The target is the beta subunit of DNA polymerase III from Enterobacteriaceae, the sliding clamp that holds the replicating polymerase on DNA. The sequence used here may represent just one domain. The site was a patch of loops, strands and a short helical stretch, and the binder was a 118-residue nanobody. All the structures and outcomes below are model predictions, and none was measured in an experiment.

Target sequence: MITVKRAEYLSALTCAGVKDVRYYINGIFFDSEGFIVATDGHRLFCGKATTEGESVIINVKAKPPAKFDHVIINTERHSATFIDDKAQEVLTSPIEIIDGRFPDWRRVSHFKPGKVEAIGIHMPYLADAAKCSKYFDKKANGVLEMQDSASATRFRLGQDAYMLIMPVRM

Starting nanobody: QVQLVESGGGLVQAGGSLRLSCAASGSTIDSYNMGWYRQAPGKERELVAAIQRSGSNTYYADSVKGRFTISRDNAKNTVYLQMNSLKPEDTAVYYCAAFVFIDFEEYWGQGTQVTVSS

Backbone model:
């Protein structure tokens, strides 16, 4: 049984691969140590989730409903149930468990801030970071951390989540 | 294209030290994050240590923290893994990897055997 809050779930969906030939990034990774992770190879979301058992890559078939509080994923029954803030089931979807090895996301998740005069950013990724910030806080104020002009930037989201974005070349 | 060749492996007694080297050719490592992985017989390959291209941001697996140190020398186009206080459970083939981000543009060496005897 996996439980994940709306903000983390929608943020992971934003960063997941879409019809990528690397099929294992077209889903959301739930790490056995309680993390939800998604990436398309250019940006990465990491946040907390309540996880049980082995790590798993999941594709939820249905689009998320407009309103919900959290998602409960049952890997044994192959289903995901969206729950509202009144503890009522809003939608149940089949899931796909993707048979593959998710990238080693920990190798890029360590971060030490540094000074940078300028950094190139693909602006749609900034727009997505702003969108995801609103899932955590309606004011959408954020913290942007940088390392150098060729290393990933880190957008802190809420208390424990973040989005890494690789810079572009000028 | 980067080509990576590991060296420095061998047989060592428990408590001893080894220094692995990863020499890069074909391209400079300046633009790459670098990592060391290991794979013991019958186990999955695991990340041991990584160093980002900035040089100051490092990662270590819990099993090696305080004993292993990753470093890079861009002038020599080489990455190192200093392994101290070696244990029999450190026995594995050690692989050097170069990568830009996650699962995008990455290169691997062929590995070097490290064997720690009691």

Residues are numbered sequentially along each chain, without an antibody numbering scheme. Each design was made from the best one so far, the incumbent, and compared with it.

The first design changed Phe101 to Ile and Glu106 to Asp, both in the nanobody's CDR3 loop. Phe101 had nestled against the target's Gly41 to Leu44 stretch, Val108, Leu164 and Met166, while Glu106 formed a salt bridge with target Arg107. On this prediction, the pair would make binding far weaker. No reliable complex emerged. A branched side chain may have been a poor replacement for the broad ring, though the shorter acid could also have contributed.

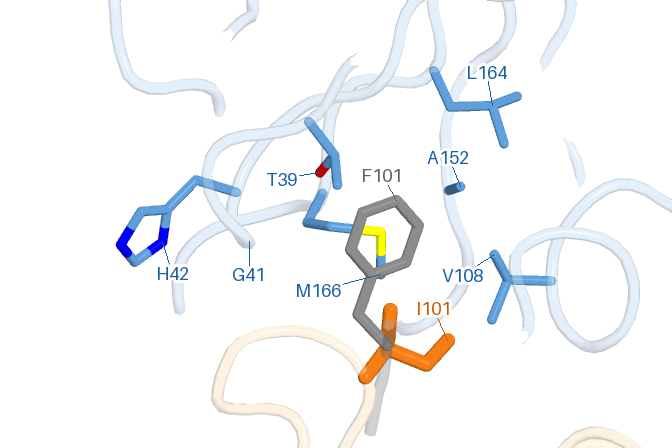
Phe101 to Ile, with the old side chain in gray, the new one in orange and target residues, including Val108, Leu164 and Met166, in blue. Here and below, any dashes link polar atoms that lie close in one sampled model; some don't hold up in repeat predictions, and the text doesn't count them.

In CDR2, the next design changed Ala50 to Tyr and Gln52 to Leu. Ala50 had only grazed target Arg107, and Gln52 hydrogen-bonded to the target's Gln147 and His110 backbone. This variant was predicted to bind far less avidly than the incumbent, and its placement was uncertain. Leucine cannot make those side-chain bonds, and tyrosine may have been too bulky.

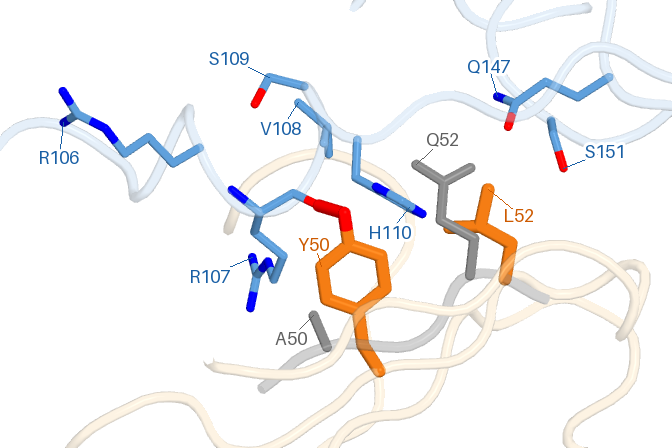
Ala50 to Tyr and Gln52 to Leu near target Arg107, His110 and Gln147.

Ala50 to Gly, Asn57 to Arg and Ile102 to Gln came next. Ala50 lay near target Arg107, CDR2's Asn57 touched target His110, Phe111, Lys112 and Gln147, and CDR3's Ile102 rested on target Thr39 and Pro103 to Trp105. The computed verdict for binding was severe impairment. With no trustworthy structure to inspect, a polar amide on a greasy surface and a positive charge near the target's lysine were both plausible causes.

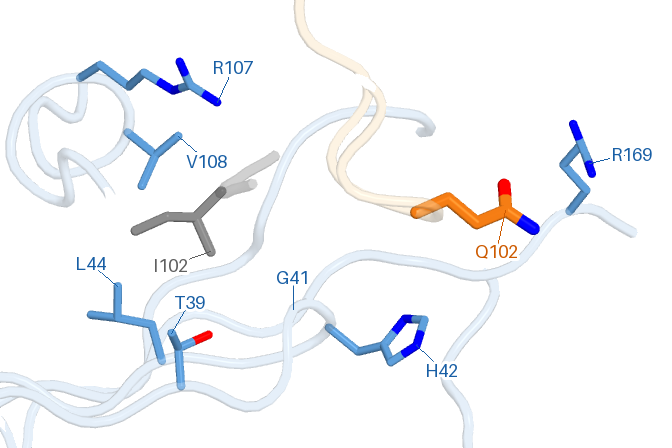
Ile102 to Gln, laid onto the earlier design's pose, near target Thr39, Leu44 and Val108.

Another design combined Asn33 to Gly in CDR1 with Ile102 to Leu. Asn33 had no lasting target contact, and Ile102 sat against target Thr39, Pro103, Asp104 and Trp105. The predicted result was an improvement, and this became the incumbent. Leu102 traded target Asp104 for Arg107 and Val108, while the nanobody's Ala50 and Tyr59 settled onto target Arg107 and Arg106, respectively. Leucine's shape may have suited the hollow better, although Gly33, still out of contact, could have helped indirectly.

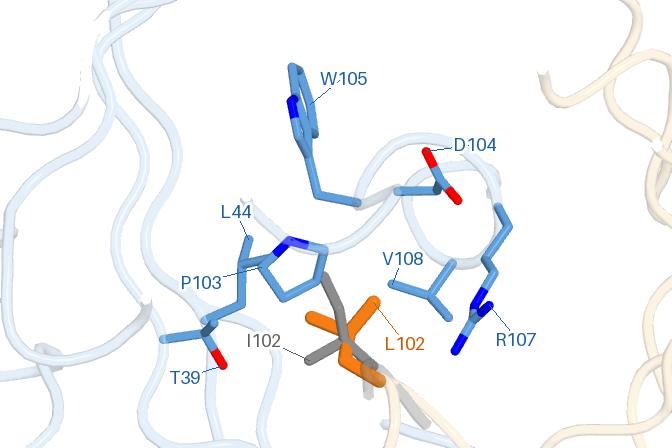
Ile102 to Leu among target Thr39, Pro103, Trp105, Arg107 and Val108.

Asn57 to Ser was then tried alone. The asparagine had lain along target His110, Phe111 and Lys112, hydrogen-bonding to Gln147 and the His110 backbone. Grafting serine onto the incumbent greatly improved its predicted grip, and the substitution was kept. Ser57 gave up target Lys112 and Gln147 but bonded to His110 and the Phe111 backbone, and the nanobody's Gln52 gained a bond to target Ser151. A smaller polar side chain probably let CDR2 sit more comfortably against this loop.

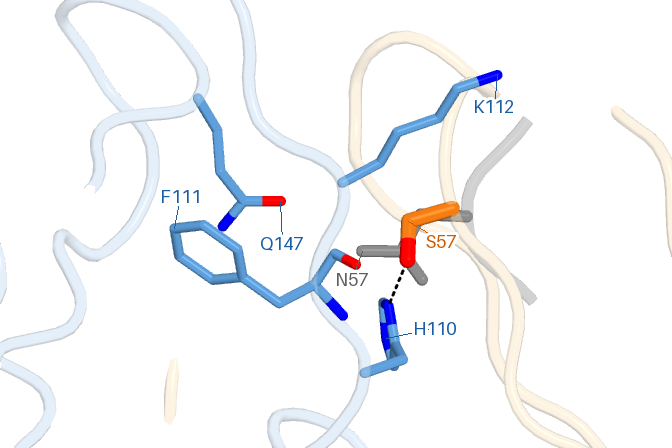
Asn57 to Ser beside target His110, Phe111, Lys112 and Gln147.

Staying in CDR2, the following design changed Ser54 to Phe and Tyr59 to Asp. Ser54 had skimmed target Asp148, and Tyr59 leaned on target Arg106 and His110. Together they were predicted to make binding much weaker, and no dependable pose was found. Aspartate lacks the flat face that tyrosine offered those residues, and phenylalanine may have crowded the edge of the site.

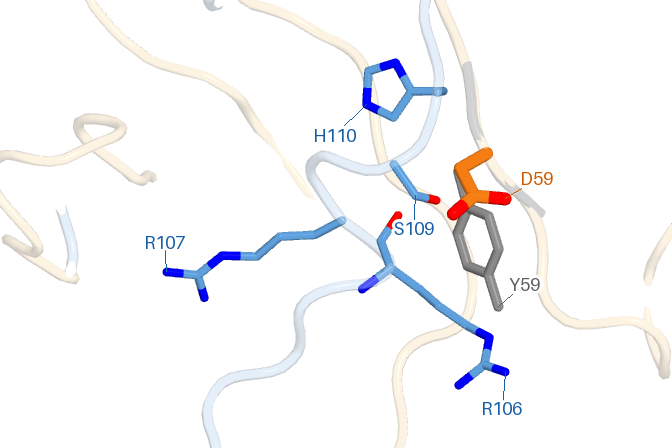
Tyr59 to Asp, laid onto the earlier design's pose, near target Arg106 and His110.

Ser57 to Trp, Phe99 to Ala and Phe101 to Leu were tested together. Ser57 had bonded to target His110 and Phe111, CDR3's Phe99 covered target Arg107, and Phe101 filled the pocket lined by target Val108, Leu164 and Met166. The variant was expected to bind far less avidly, and could not be placed reliably. Removing the CDR3 rings and adding a bulky indole in CDR2 could each have spoiled the fit.

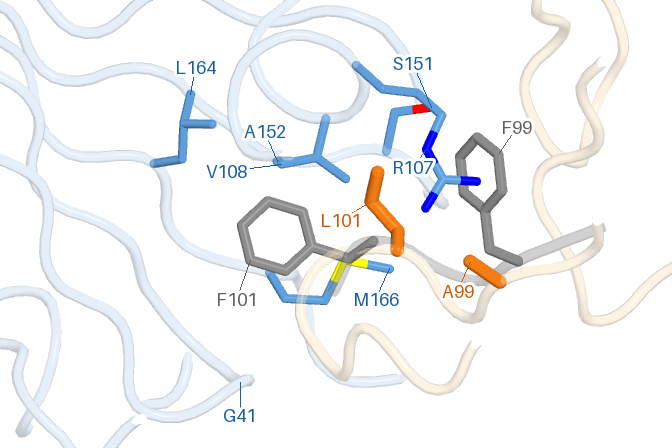
Phe99 to Ala and Phe101 to Leu near target Arg107, Val108 and Met166.

The same positions then received Ser57 to Asn, Phe99 to Tyr and Phe101 to Pro, again altering the contacts with the target's His110 loop, Arg107 and pocket. The modelled verdict was a major impairment. Tyr99 bonded to the backbone of target Arg107, but Pro101 retained only target Met166, and Asn57 shifted to target Lys112 and Gln147. The emptied pocket and the reversal of a favorable substitution both likely counted.

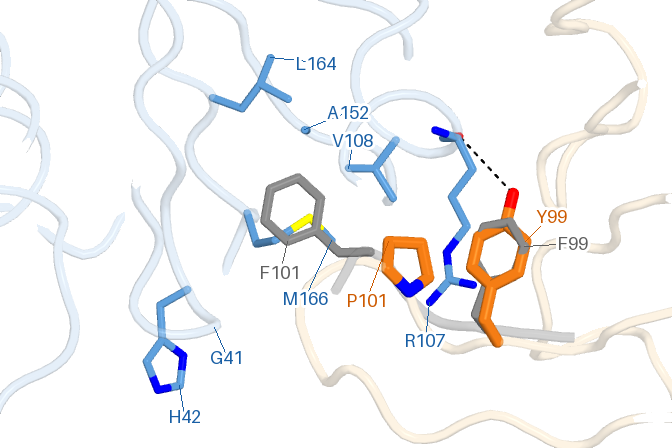
Phe99 to Tyr and Phe101 to Pro near target Arg107, Leu164 and Met166.

Next came Arg53 to Phe, Phe99 to Gln and Leu102 to Val. CDR2's Arg53 had formed a salt bridge with target Asp148, Phe99 lay on target Arg107, and Leu102 reached from target Thr39 to Val108. In prediction this was a large setback, with no credible complex. Losing a charge pair, a ring and some hydrophobic reach at once left the cause unresolved.

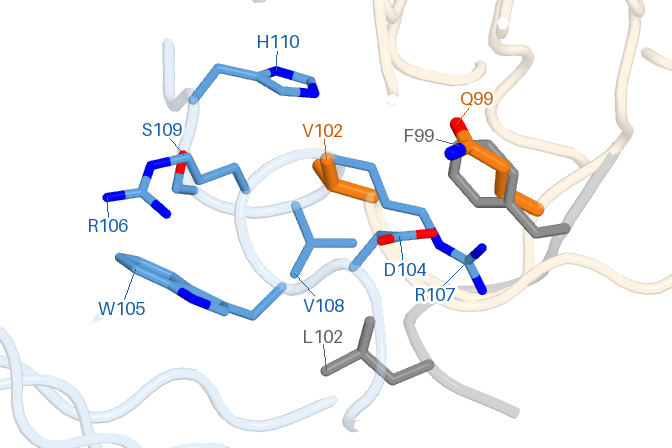
Phe99 to Gln and Leu102 to Val, laid onto the earlier design's pose, near target Trp105, Arg107 and Val108.

Ser54 to Thr, Phe99 to Tyr and Glu106 to Asp followed. Ser54 had brushed target Asp148, while Phe99 and Glu106 met target Arg107 through packing and charge. Adding these substitutions improved the predicted grip, making a new incumbent. Thr54 remained peripheral, Asp106 preserved the salt bridge, and Tyr99 added a hydrogen bond to the target's Arg107 backbone. That bond may have helped, but it was not isolated, and CDR2 lost its bonds to target Gln147 and Phe111.

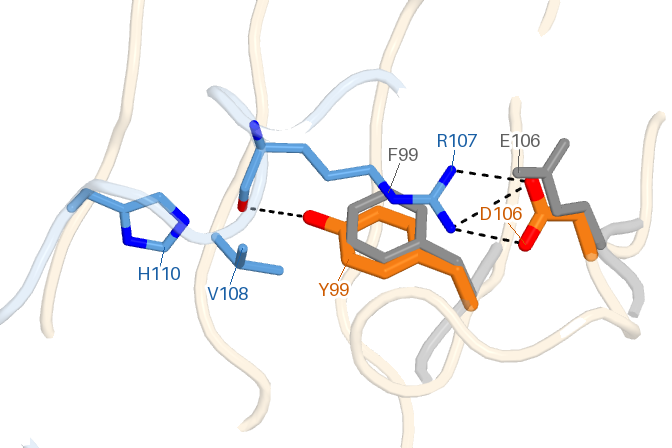
Phe99 to Tyr and Glu106 to Asp beside target Arg107, Val108 and His110.

The next design changed Arg53 to Pro, Tyr59 to Phe and Phe101 to Tyr. These residues had respectively engaged the target's Asp148, its Arg106 and His110, and its pocket. On this prediction, binding would be weaker. Phe59 kept its partners, but Pro53 lost the salt bridge. Tyr101 bonded to the backbone of target Val108 and left the target's Gly41 to Leu44 wall, suggesting that its hydroxyl did not suit the pocket.

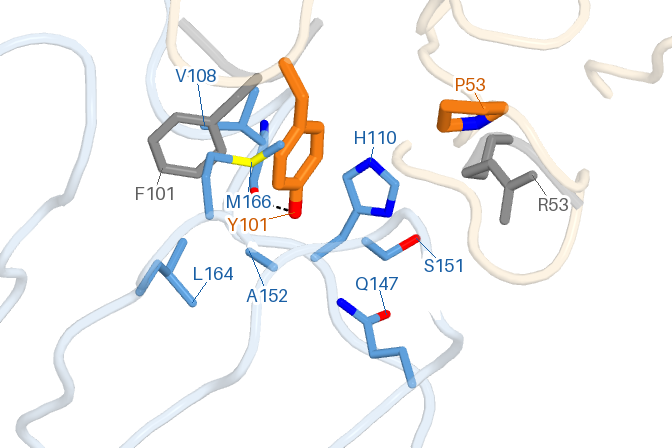
Arg53 to Pro and Phe101 to Tyr near target Val108, Ala152 and Met166.

Asp30 to Ser altered a CDR1 residue with no persistent target contact. The variant was predicted to bind about as well as the incumbent and was not adopted. Serine also stayed clear of the target, so the charge there probably mattered little.

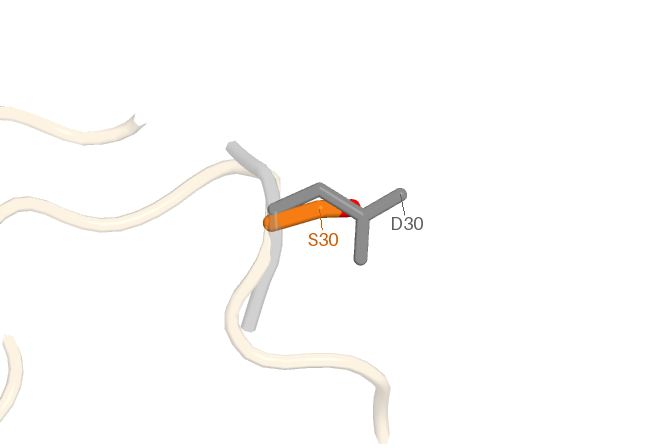
Asp30 to Ser, with no target residue close enough to draw.

Asp103 to Asn changed a CDR3 residue that only skirted target Arg22, Gly41 and Arg107. The computed verdict was essentially no change, and the incumbent stayed. Asn103 bonded to target Arg22 through its own backbone, but neither that bond nor the original charge appeared decisive.

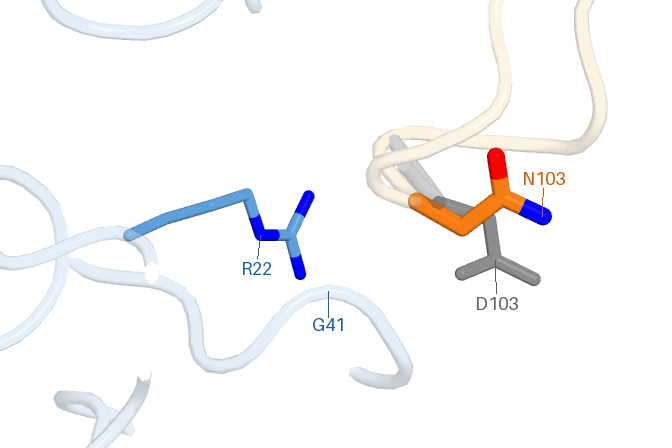
Asp103 to Asn near target Arg22 and Gly41.

Phe101 to Ile returned, now paired with Phe104 to Tyr. Phe101 had occupied the pocket, and Phe104, also in CDR3, lay against target Arg22. The predicted result was a large setback. Tyr104 kept its contact, but Ile101 held only target Met166, and neighboring Leu102 lost target Trp105 and Arg107. An underfilled pocket, unsettling the rest of the loop, was the likelier explanation.

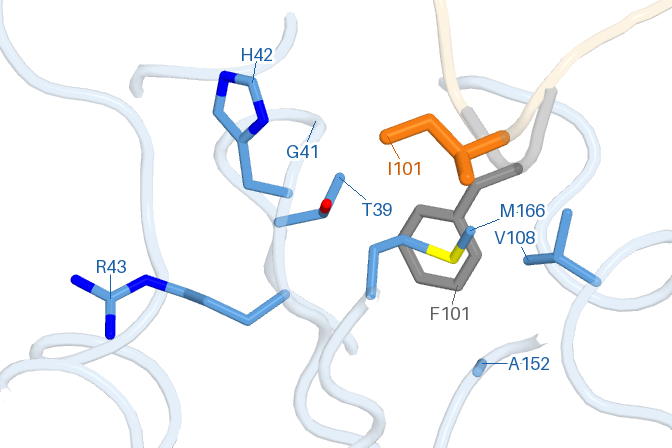
Phe101 to Ile near target Gly41, His42, Val108 and Met166.

Thr54 to Asn, Phe101 to Gln and Asp106 to Glu altered the light contact with target Asp148, the ring in the pocket and the salt bridge to target Arg107. Grafting them onto the incumbent greatly loosened its modelled grip. Asn54 bonded to target Asp148 and Glu106 kept the bridge. Gln101 bonded to the backbones of target Val108 and Ala152 but abandoned much of the pocket, so new hydrogen bonds apparently could not replace buried hydrophobic surface.

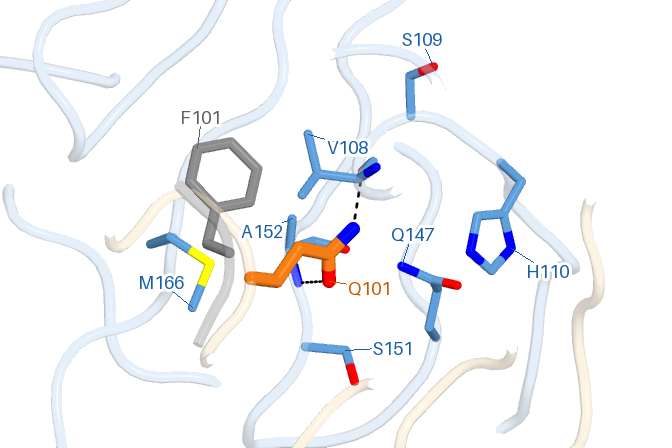
Phe101 to Gln near target Val108, Ala152 and Met166.

Ala50 to Asp, Tyr59 to Val and Phe104 to Trp replaced residues resting, respectively, on target Arg107, on Arg106 and His110, and on Arg22. This combination was predicted to make binding far weaker. Asp50 bonded to target His110, Val59 lost target Arg106, and Trp104 moved onto target Thr39, Leu44, Pro103, Arg107 and Val108. That was largely the surface Leu102 had used, hinting at a rearranged CDR3, though the contacts did not single out a cause.

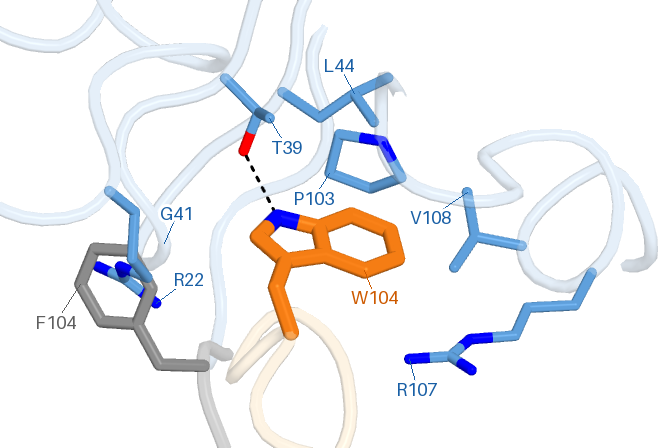
Phe104 to Trp, with the old binder laid onto the new pose, near target Arg22, Thr39 and Val108.

Ser56 to Thr, Tyr59 to Gly and Leu102 to Ser came next. CDR2's Ser56 had just reached target Lys112, Tyr59 covered target Arg106 and His110, and Leu102 sat in the hollow beside target Trp105. The variant was expected to bind far less avidly, and no convincing pose emerged. Stripping packing surface from both loops probably outweighed the modest change at position 56.

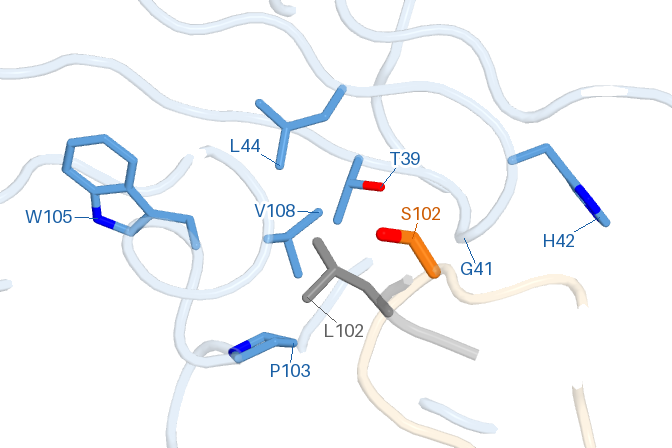
Leu102 to Ser near target Thr39, Pro103, Trp105 and Val108.

Tyr59 to Asp, Leu102 to Gly and Phe104 to Asn replaced side chains packed against the target's Arg106 and His110, its Trp105 hollow and its Arg22. The predicted verdict was severe impairment. Asp59 retained only target His110, and Gly102 made just glancing contacts. Asn104 found hydrogen bonds to target Tyr24 and Arg101, but these seemingly could not repay the lost packing.

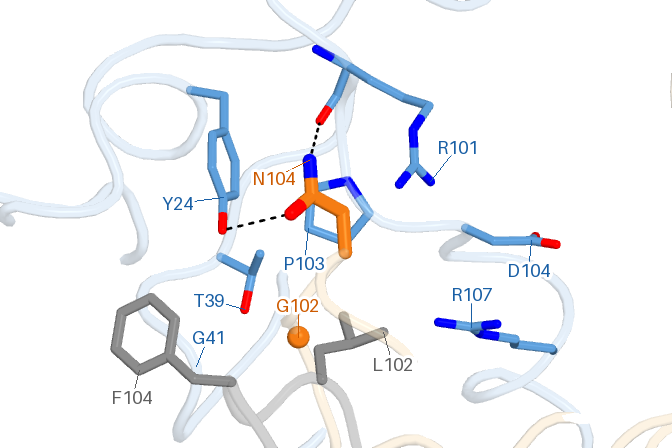
Leu102 to Gly and Phe104 to Asn near target Tyr24, Thr39 and Arg101.

The best design overall carried Asn33 to Gly, Ser54 to Thr, Asn57 to Ser, Phe99 to Tyr, Ile102 to Leu and Glu106 to Asp. It was predicted to bind far better than the starting nanobody, with a confidently modelled interface.

Final nanobody: QVQLVESGGGLVQAGGSLRLSCAASGSTIDSYGMGWYRQAPGKERELVAAIQRTGSSTYYADSVKGRFTISRDNAKNTVYLQMNSLKPEDTAVYYCAAYVFLDFEDYWGQGTQVTVSS

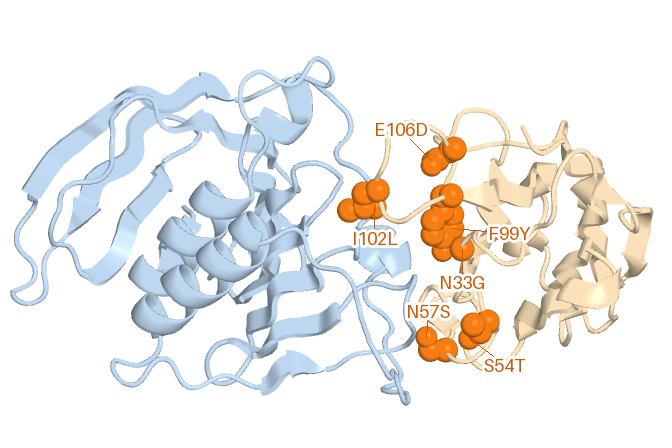
The whole final complex, with the target in pale blue, the binder in pale orange and the side chains that differ from the start as orange spheres.

For this target, the predictions favored a hydrophobic pair in CDR3: Phe101 in the pocket formed by the target's Gly41 to Leu44, Val108, Leu164 and Met166, and Leu102 beside target Thr39, Pro103 and Trp105. Every design that replaced Phe101 fared worse, as did those with smaller or polar residues at 102, though always alongside other substitutions. Around target Arg107, the favored arrangement was a ring at nanobody position 99, an acid at 106 and a small Ala50, supported by framework Tyr37 and Leu47.

In CDR2, the predictions most clearly favored a small polar Ser57 against target His110 and Phe111, the only gain traced to a single substitution. They were also consistent with keeping Gln52 for hydrogen bonding, Arg53 opposite target Asp148 and a ring at 59 over target Arg106 and His110. Nanobody positions 30 and 103 tolerated the polar replacements tried. What the predictions mainly disfavored was bulk at 50 or 57 and trading hydrophobic packing for small or polar side chains, even when new hydrogen bonds appeared.